Biochemist: The target is a cytoplasmic protein from Oscillospiraceae.

Its sequence, possibly a single domain, is: MVDGKDISKNDLTSTLLETKPKNSPNPQKWLDKQGKISIDKQGVWSYTNDKGQTVKYPDGYPDFKGAGLVRQEVDIGKFKDYITDFKKADALAPNGPRNAVKNTWHHSQDGHTLQEVNKVIHKEFTHRGGMALKVMK

The starting minibinder is: ENYMRNFERHIKLFFKSGSVDIRYLIDSLEAAETDFGSTKFLRSLLRILKKLASGKMSVKTAEKKFNAAVKQARRDLAAANQ

Structure prediction before any mutation:
Amino acid sequence: MVDGKDISKNDLTSTLLETKPKNSPNPQKWLDKQGKISIDKQGVWSYTNDKGQTVKYPDGYPDFKGAGLVRQEVDIGKFKDYITDFKKADALAPNGPRNAVKNTWHHSQDGHTLQEVNKVIHKEFTHRGGMALKVMK
Amino acid sequence: ENYMRNFERHIKLFFKSGSVDIRYLIDSLEAAETDFGSTKFLRSLLRILKKLASGKMSVKTAEKKFNAAVKQARRDLAAANQ
């Protein structure tokens, strides 16, 4: 039972791993690359990379906004496909189109909001995004 | 599956008419790789499009490799359903 403290590799029992957010980063590999993991009293997993950036997974999905990692977000309505959604988000985004050199659009789990996040961050903090959830319905 | 068919369609349109910005294709495929997980097919498409975008592969070679990648993905799917 690790309440808010950093989890070690020895803490990665089968019982603890059953509480891991589905599709979140592999805990062993995360710790191997000098990352940190903590789990709060409510069972919410947090992953911290070696640069000190922390993303929590409440309800099993990454909270990039709570981590301060979202430059902007835009409600585009029901998701269609990646190409259409990216174009619509770039057109409607309140701060103009995303910085395409550094950033991507994250399809949030709500099925209608795109969040501009750094490409490396988006890939590193693995998950199932809103487009994958749409297919699963 | 369904999301990859949409990518196939847009990439075919890119080769036919150049109507789709190659940067949208690449960035969208990378987002899909993150959201759905990486696959052999998705990685091959990214490699082809990135080489084309950087000038390291001709349009004709890229289209040929794209068509081959689609055929291989179809064969892999058929084999998995056996």
């Amino acid at each position: 039972m690790v309440d808010g403290k950093d989890i070690s590799k020895n803490d990665l029992t089968s019982t603890l791993l059953e509480t891991k957010p589905k599709n979140s980063p592999n805990p062993q590999k995360w710790l191997d690359k000098q990352g940190k993991i903590s789990i709060d009293k409510q069972g919410v997993w947090s992953y911290t990379n070696d640069k000190g950036q922390t993303v929590k997974y409440p309800d099993g999905y990454p909270d990039f906004k709570g981590a301060g990692l979202v430059r902007q977000e835009v409600d585009i309505g029901k998701f269609k496909d990646y190409i259409t959604d990216f174009k619509k988000a770039d057109a409607l985004a309140p701060n103009g189109p995303r910085n395409a050199v550094k950033n991507t659009w994250h399809h949030s789990q709500d099925g209608h909001t795109l969040q501009e996040v750094n490409k490396v961050i988006h890939k590193e903090f693995t998950h199932r995004g809103g487009m994958a959830l749409k297919v699963m319905k | 599956e369904n999301y990859m068919r949409n990518f196939e369609r847009h990439i075919k349109l890119f080769f036919k008419s150049g109507s789709v910005d190659i940067r949208y294709l690449i960035d969208s495929l990378e987002a899909a790789e993150t959201d759905f997980g990486s696959t052999k097919f998705l990685r091959s498409l990214l490699r082809i499009l990135k080489k084309l975008a950087s000038g390291k592969m001709s349009v004709k070679t890229a289209e040929k490799k794209f068509n081959a990648a689609v055929k291989q993905a179809r064969r892999d799917l058929a084999a998995a359903n056996q």

Structural biologist: Every structure and binding outcome here is computed, not measured.

Biochemist: What does Ser28Phe + Ala31Phe do to the binder?

Structural biologist: It brings a large predicted loss. In the starting design, both small helix 2 residues lie against target Tyr82, and Ala31 also meets target Phe86. The variant cannot be placed reliably on the target. The rings probably lack room, though neither can be blamed individually.

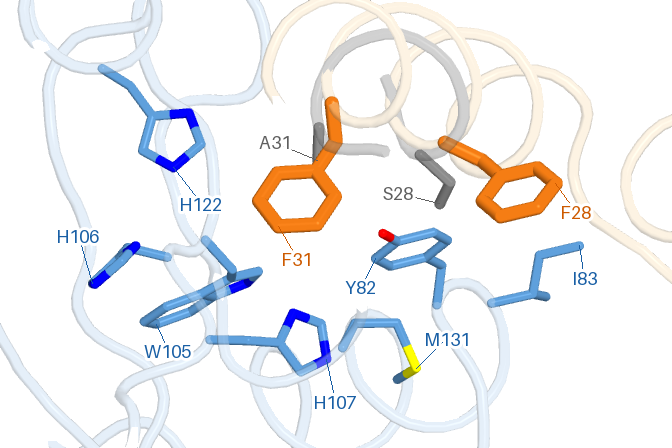
Ser28Phe + Ala31Phe, with old side chains gray, new ones orange and target residues, including Tyr82, Ile83 and Trp105, blue. Each close-up shows one of several predicted models, with close polar atoms joined by dashes; a bond that most other predictions lack is treated as absent in the text.

Biochemist: And His10Leu, on helix 1?

Structural biologist: That variant is predicted to bind worse. Histidine rests against target Ile83, whereas leucine only grazes it. Binder Asn6 also loses target Asp81, and binder Phe7 loses Ile83, suggesting that helix 1 sits less snugly.

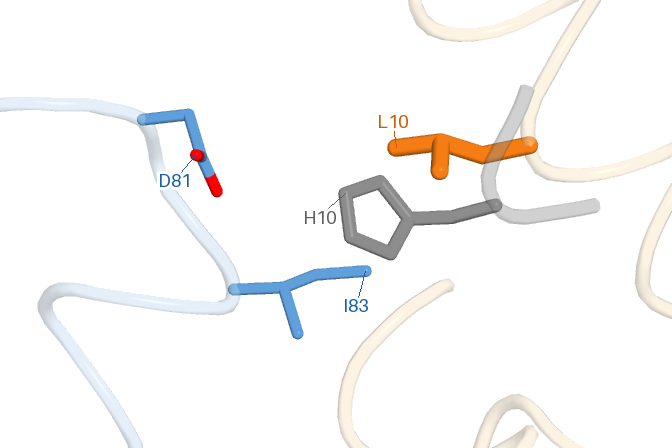
His10Leu beside target Asp81 and Ile83.

Biochemist: How does Ala31Leu + Ala32Phe fare?

Structural biologist: Predicted affinity decreases sharply. Both alanines touch target Tyr82, and with larger side chains no trustworthy binding arrangement emerges. I again infer that this face of helix 2 comes too close to the target to accept bulk.

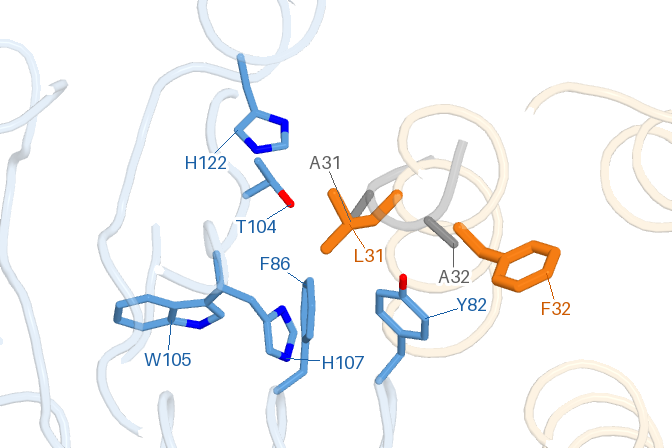
Ala31Leu + Ala32Phe among target residues including Tyr82, Phe86 and Trp105.

Biochemist: What about Phe36Leu, further along helix 2?

Structural biologist: It gives a predicted gain and becomes the incumbent, the design that subsequent replacements build on. Leucine keeps target Tyr82 and Ala132 but gives up Met131 and Val135. Meanwhile, target Asp81 gains a salt bridge from binder Arg9 and a hydrogen bond from binder His10, and binder Ser28 reaches target Ile83. The smaller side chain may let both helices settle better.

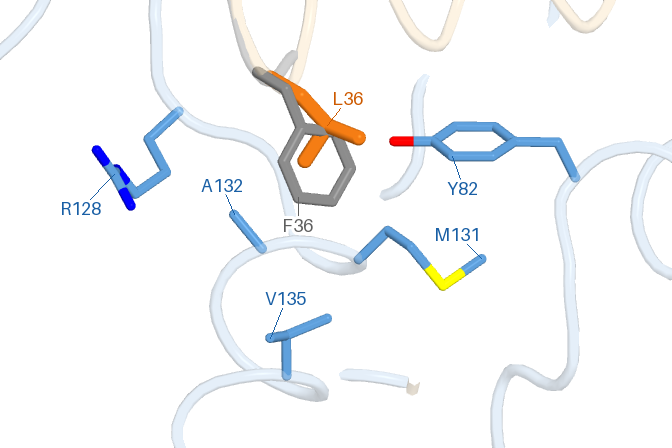
Phe36Leu with target Tyr82, Met131, Ala132 and Val135.

Biochemist: What happens with His10Arg?

Structural biologist: The modelled interaction gets weaker. Arginine stays against target Ile83, forms a salt bridge with Asp81 and hydrogen-bonds to Thr84. However, binder Arg9 loses its own bridge to Asp81, and binder Ser28 leaves Ile83. The neighboring arginines may be competing for one carboxylate.

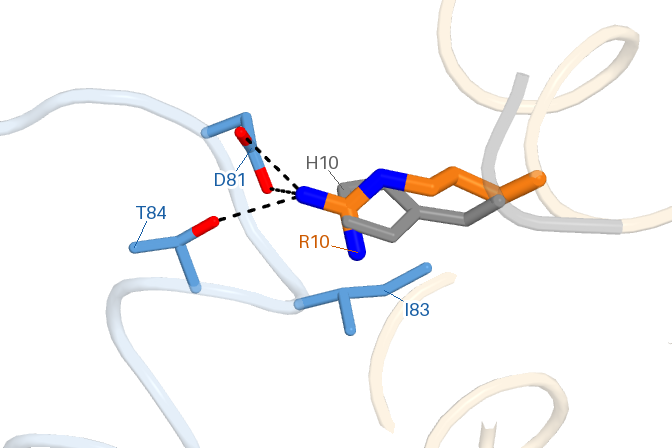
His10Arg near target Asp81, Ile83 and Thr84.

Biochemist: And His10Asn + Leu13Glu?

Structural biologist: This is a poorer predicted binder than the incumbent. Asparagine still touches target Ile83 but lacks histidine's hydrogen bond to target Asp81, and binder Arg9's salt bridge goes too. Binder position 13 has no lasting target contact either way, although that does not rule out an effect.

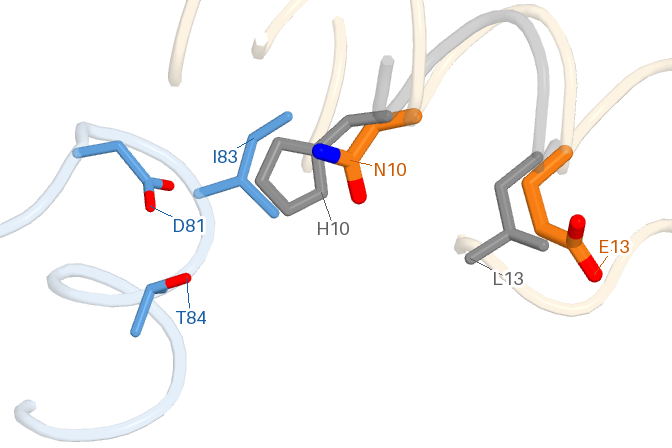
His10Asn + Leu13Glu, with target Asp81, Ile83 and Thr84.

Biochemist: What comes of Glu1Lys + Phe7Ser?

Structural biologist: A large predicted loss. Phe7, on helix 1, covers target Tyr82 and Ile83, and serine holds neither. At the binder's tip, Glu1 merely brushes target Val135, and lysine finds no steady partner. Binder Arg9's salt bridge also disappears. Losing the ring's hydrophobic contact is the likelier cause, but it is not isolated.

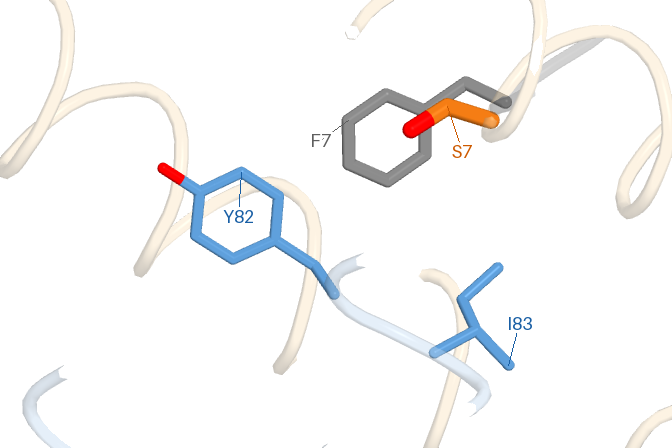
Phe7Ser beside target Tyr82 and Ile83.

Biochemist: How about Leu36Trp?

Structural biologist: Predicted affinity decreases. Tryptophan keeps target Ala132, reaches Val135 and makes hydrogen bonds with Tyr82 and, through the backbone, Arg128. Next door, though, binder Asp35 loses its hydrogen bonds to target His122 and His127. The bulky ring seems to gain contacts at its neighbor's expense.

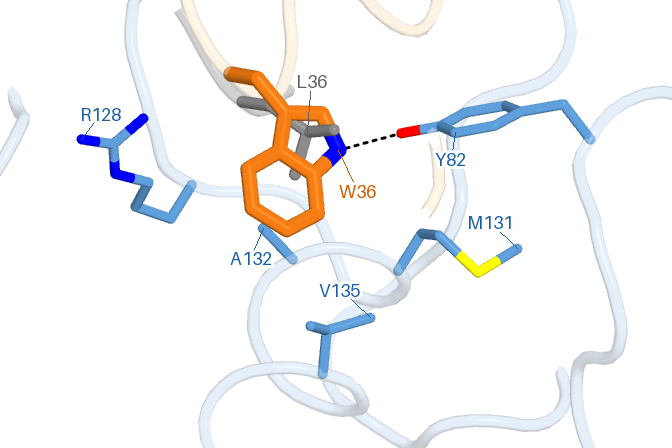
Leu36Trp with target Tyr82, Arg128, Ala132 and Val135.

Biochemist: What does Asn6Asp + Thr34Val give?

Structural biologist: It is predicted to bind better, so both replacements join Leu36 in the incumbent. On helix 2, valine keeps threonine's contact with target His122 and adds Lys123, perhaps because a methyl suits the lysine's hydrocarbon stem better than a hydroxyl does. Binder Asp6 touches target Asp81 as asparagine does, but brings like charges together. Valine's contribution is easier to rationalize, yet the credit belongs to the pair.

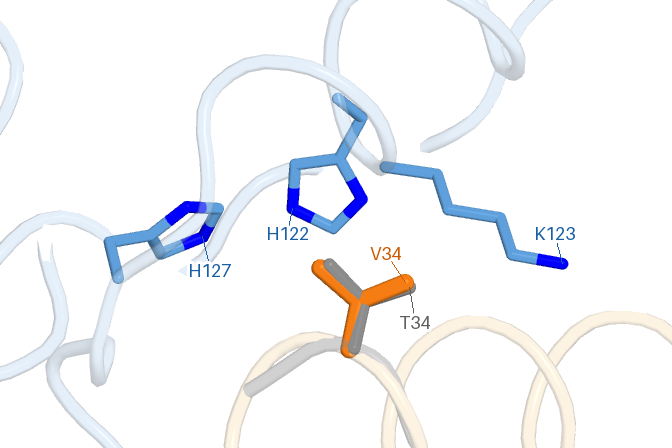
Thr34Val near target His122, Lys123 and His127.

Biochemist: And His10Leu + Asp27Ser?

Structural biologist: The modelled interaction gets much weaker. Asp27, on helix 2, forms salt bridges with target Arg98 and Lys119; serine offers only a hydrogen bond to Arg98 and contact with target Phe86. Leucine cannot hydrogen-bond to target Asp81, and binder Arg9's bridge breaks as well. Charge pairing thus suffers on both helices.

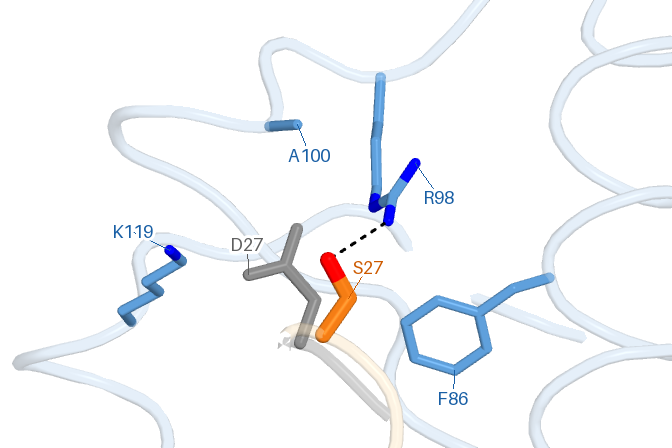
Asp27Ser with target Phe86, Arg98 and Lys119.

Biochemist: Where does Phe7Leu + Leu25Met land?

Structural biologist: It is a far poorer predicted binder. Leucine at position 7 loses the ring's hold on target Tyr82 and Ile83, while methionine on helix 2 only skims Ile83, which Leu25 contacts properly. Hydrophobic character apparently is not enough without a matching shape.

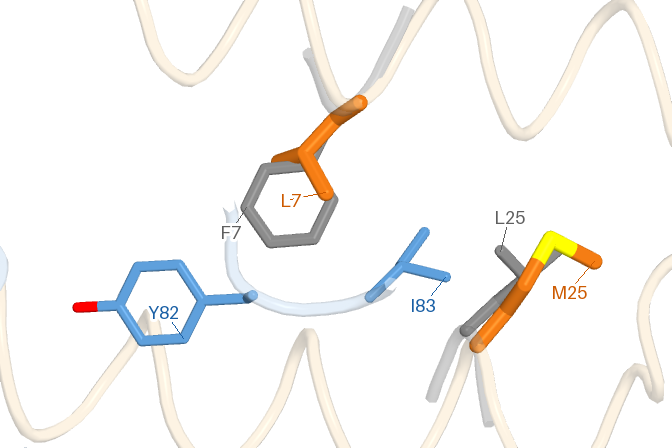
Phe7Leu + Leu25Met beside target Tyr82 and Ile83.

Biochemist: What about His10Asn + Lys12Arg?

Structural biologist: That is a predicted loss. Asparagine again keeps target Ile83 without bonding to Asp81, and binder Ser28 slips off Ile83. Neither lysine nor arginine at binder position 12 engages the target steadily.

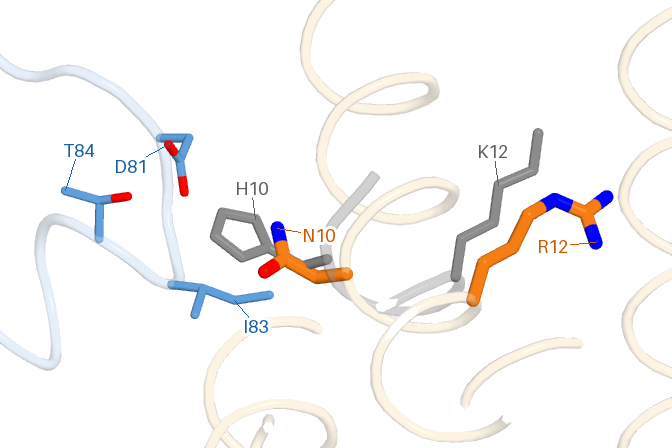
His10Asn + Lys12Arg, with target Asp81, Ile83 and Thr84.

Biochemist: And His10Leu + Val59Lys?

Structural biologist: It is predicted to bind much worse. Leucine retains target Ile83 but forfeits the hydrogen bond to Asp81, and binder Ser28 loses Ile83. A new salt bridge from binder Glu30 to target Lys119 does not compensate. Position 59, on helix 4, has no stable target contact before or after, so the contacts do not fully explain the size of the drop.

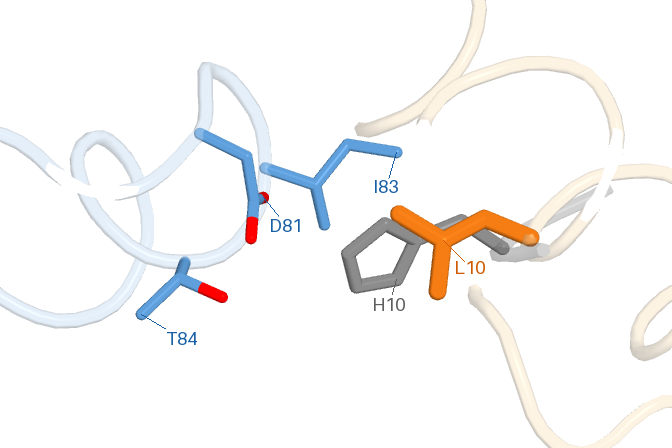
His10Leu near target Asp81, Ile83 and Thr84.

Biochemist: How does Tyr24Arg + Leu25Tyr compare?

Structural biologist: Predicted affinity is about unchanged, and the incumbent stays. On helix 2, arginine lies along target Phe86 and Lys87 as Tyr24 does, exchanging a hydrogen bond to target Asp90 for a salt bridge. The new Tyr25 takes over leucine's contact with target Ile83. Each seems to fill its predecessor's role.

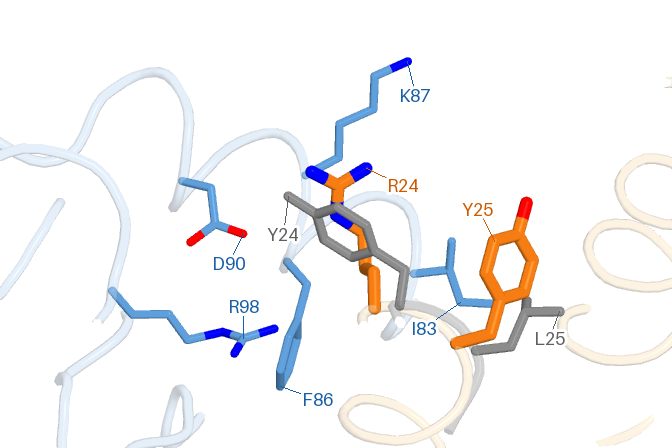
Tyr24Arg + Leu25Tyr with target Ile83, Phe86, Lys87 and Asp90.

Biochemist: What is the effect of Asp6Glu + Phe7Tyr?

Structural biologist: Predicted affinity decreases steeply. The contacts do not explain it: glutamate remains against the like-charged target Asp81, and tyrosine still meets target Tyr82 and Ile83. Burying the added hydroxyl could be costly, as could the longer acid, but both are guesses.

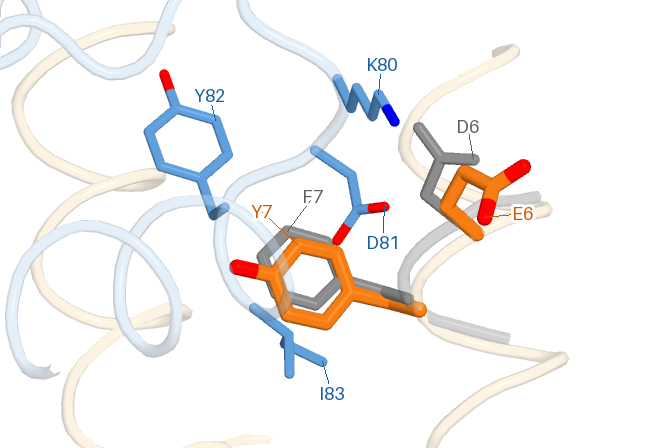
Asp6Glu + Phe7Tyr beside target Lys80, Asp81, Tyr82 and Ile83.

Biochemist: And Asp27Ser + Leu36Phe?

Structural biologist: The variant is a much poorer predicted binder. Serine again gives up the salt bridges to target Arg98 and Lys119, leaving a hydrogen bond to Arg98. Phenylalanine regains target Met131 but lacks Leu36's backbone hydrogen bond with Arg128, and binder Asp35 loses its backbone bond to target Gly129. Both replacements plausibly contribute.

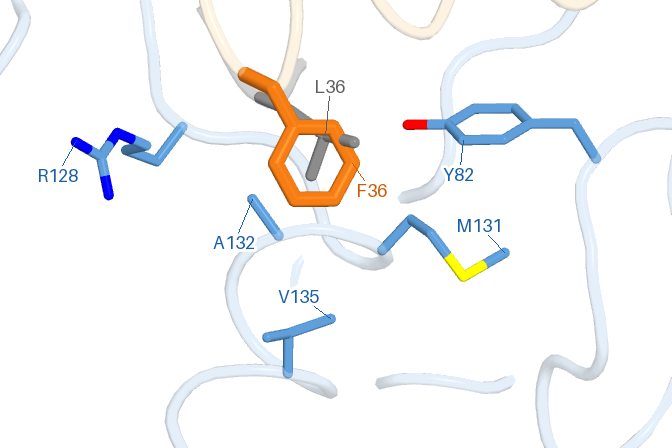
Leu36Phe with target Tyr82, Arg128, Met131 and Ala132.

Biochemist: What does Lys12Arg do alone?

Structural biologist: The modelled interaction stays about as strong, so the incumbent keeps lysine. The replacement preserves the charge at a helix 1 position where neither side chain has a steady target partner.

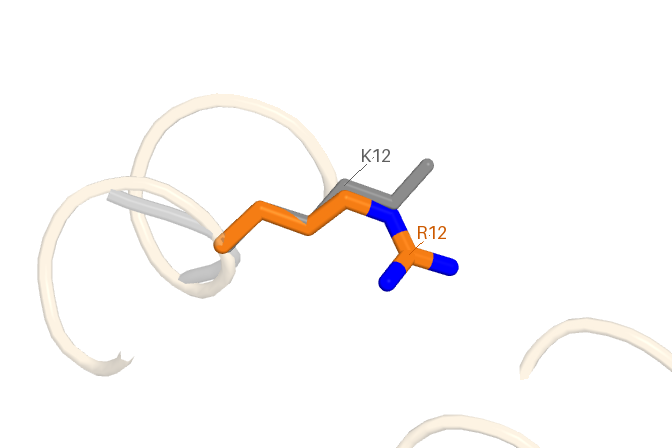
Lys12Arg, with no target residue near enough to draw.

Biochemist: And His10Asn alone?

Structural biologist: It is predicted to bind worse. Contact with target Ile83 survives, but the hydrogen bond to target Asp81 goes, and binder Ser28 parts from Ile83. Since Lys12Arg alone changes little, asparagine appears to account for that pair's predicted loss.

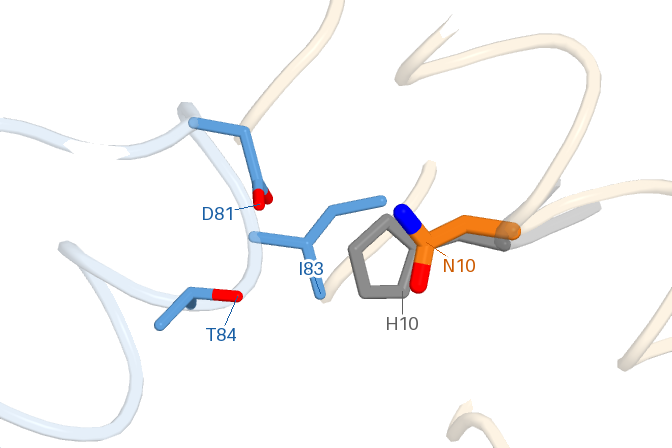
His10Asn beside target Asp81, Ile83 and Thr84.

Biochemist: Which design is best overall?

Structural biologist: The incumbent, carrying Asn6Asp + Thr34Val + Phe36Leu. It is predicted to bind far better than the start, with a confidently modelled interface.

Its sequence is: ENYMRDFERHIKLFFKSGSVDIRYLIDSLEAAEVDLGSTKFLRSLLRILKKLASGKMSVKTAEKKFNAAVKQARRDLAAANQ

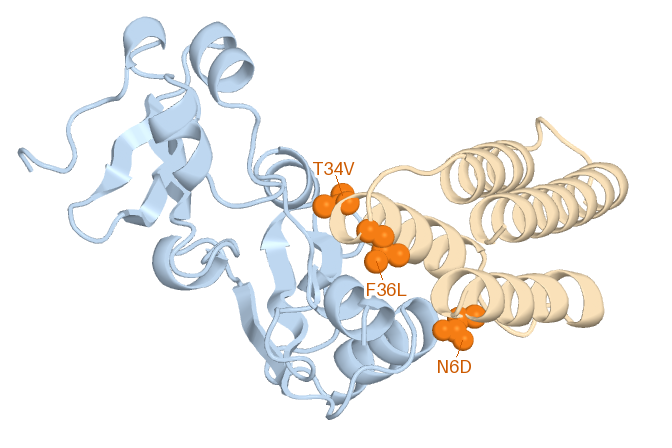
The whole final complex, with the target pale blue, the binder pale orange and side chains that differ from the start as orange spheres.

Biochemist: So what does this target want from a binder?

Structural biologist: The predictions favor a close fit around target Tyr82 and Ile83. On binder helix 1, that means phenylalanine at 7, though it is only ever replaced alongside another residue. Histidine at 10 touches Ile83 while joining binder Arg9 in holding target Asp81; leucine, asparagine and arginine there all bring predicted losses.

On helix 2, they favor small residues at 28, 31 and 32, aspartate at 27 facing target Arg98 and Lys119, and leucine at 36. Binder Asp35, never itself replaced, hydrogen-bonds to target Tyr82, His122 and His127. Valine at 34 is favored together with aspartate at 6, while positions 24 and 25 tolerate arginine and tyrosine as a pair.

The predictions argue against crowding target Tyr82, removing the charge at binder position 27, or placing an aromatic ring at 36. Above all, avoid side chains that add contacts of their own while displacing a neighbor's hydrogen bonds or salt bridge.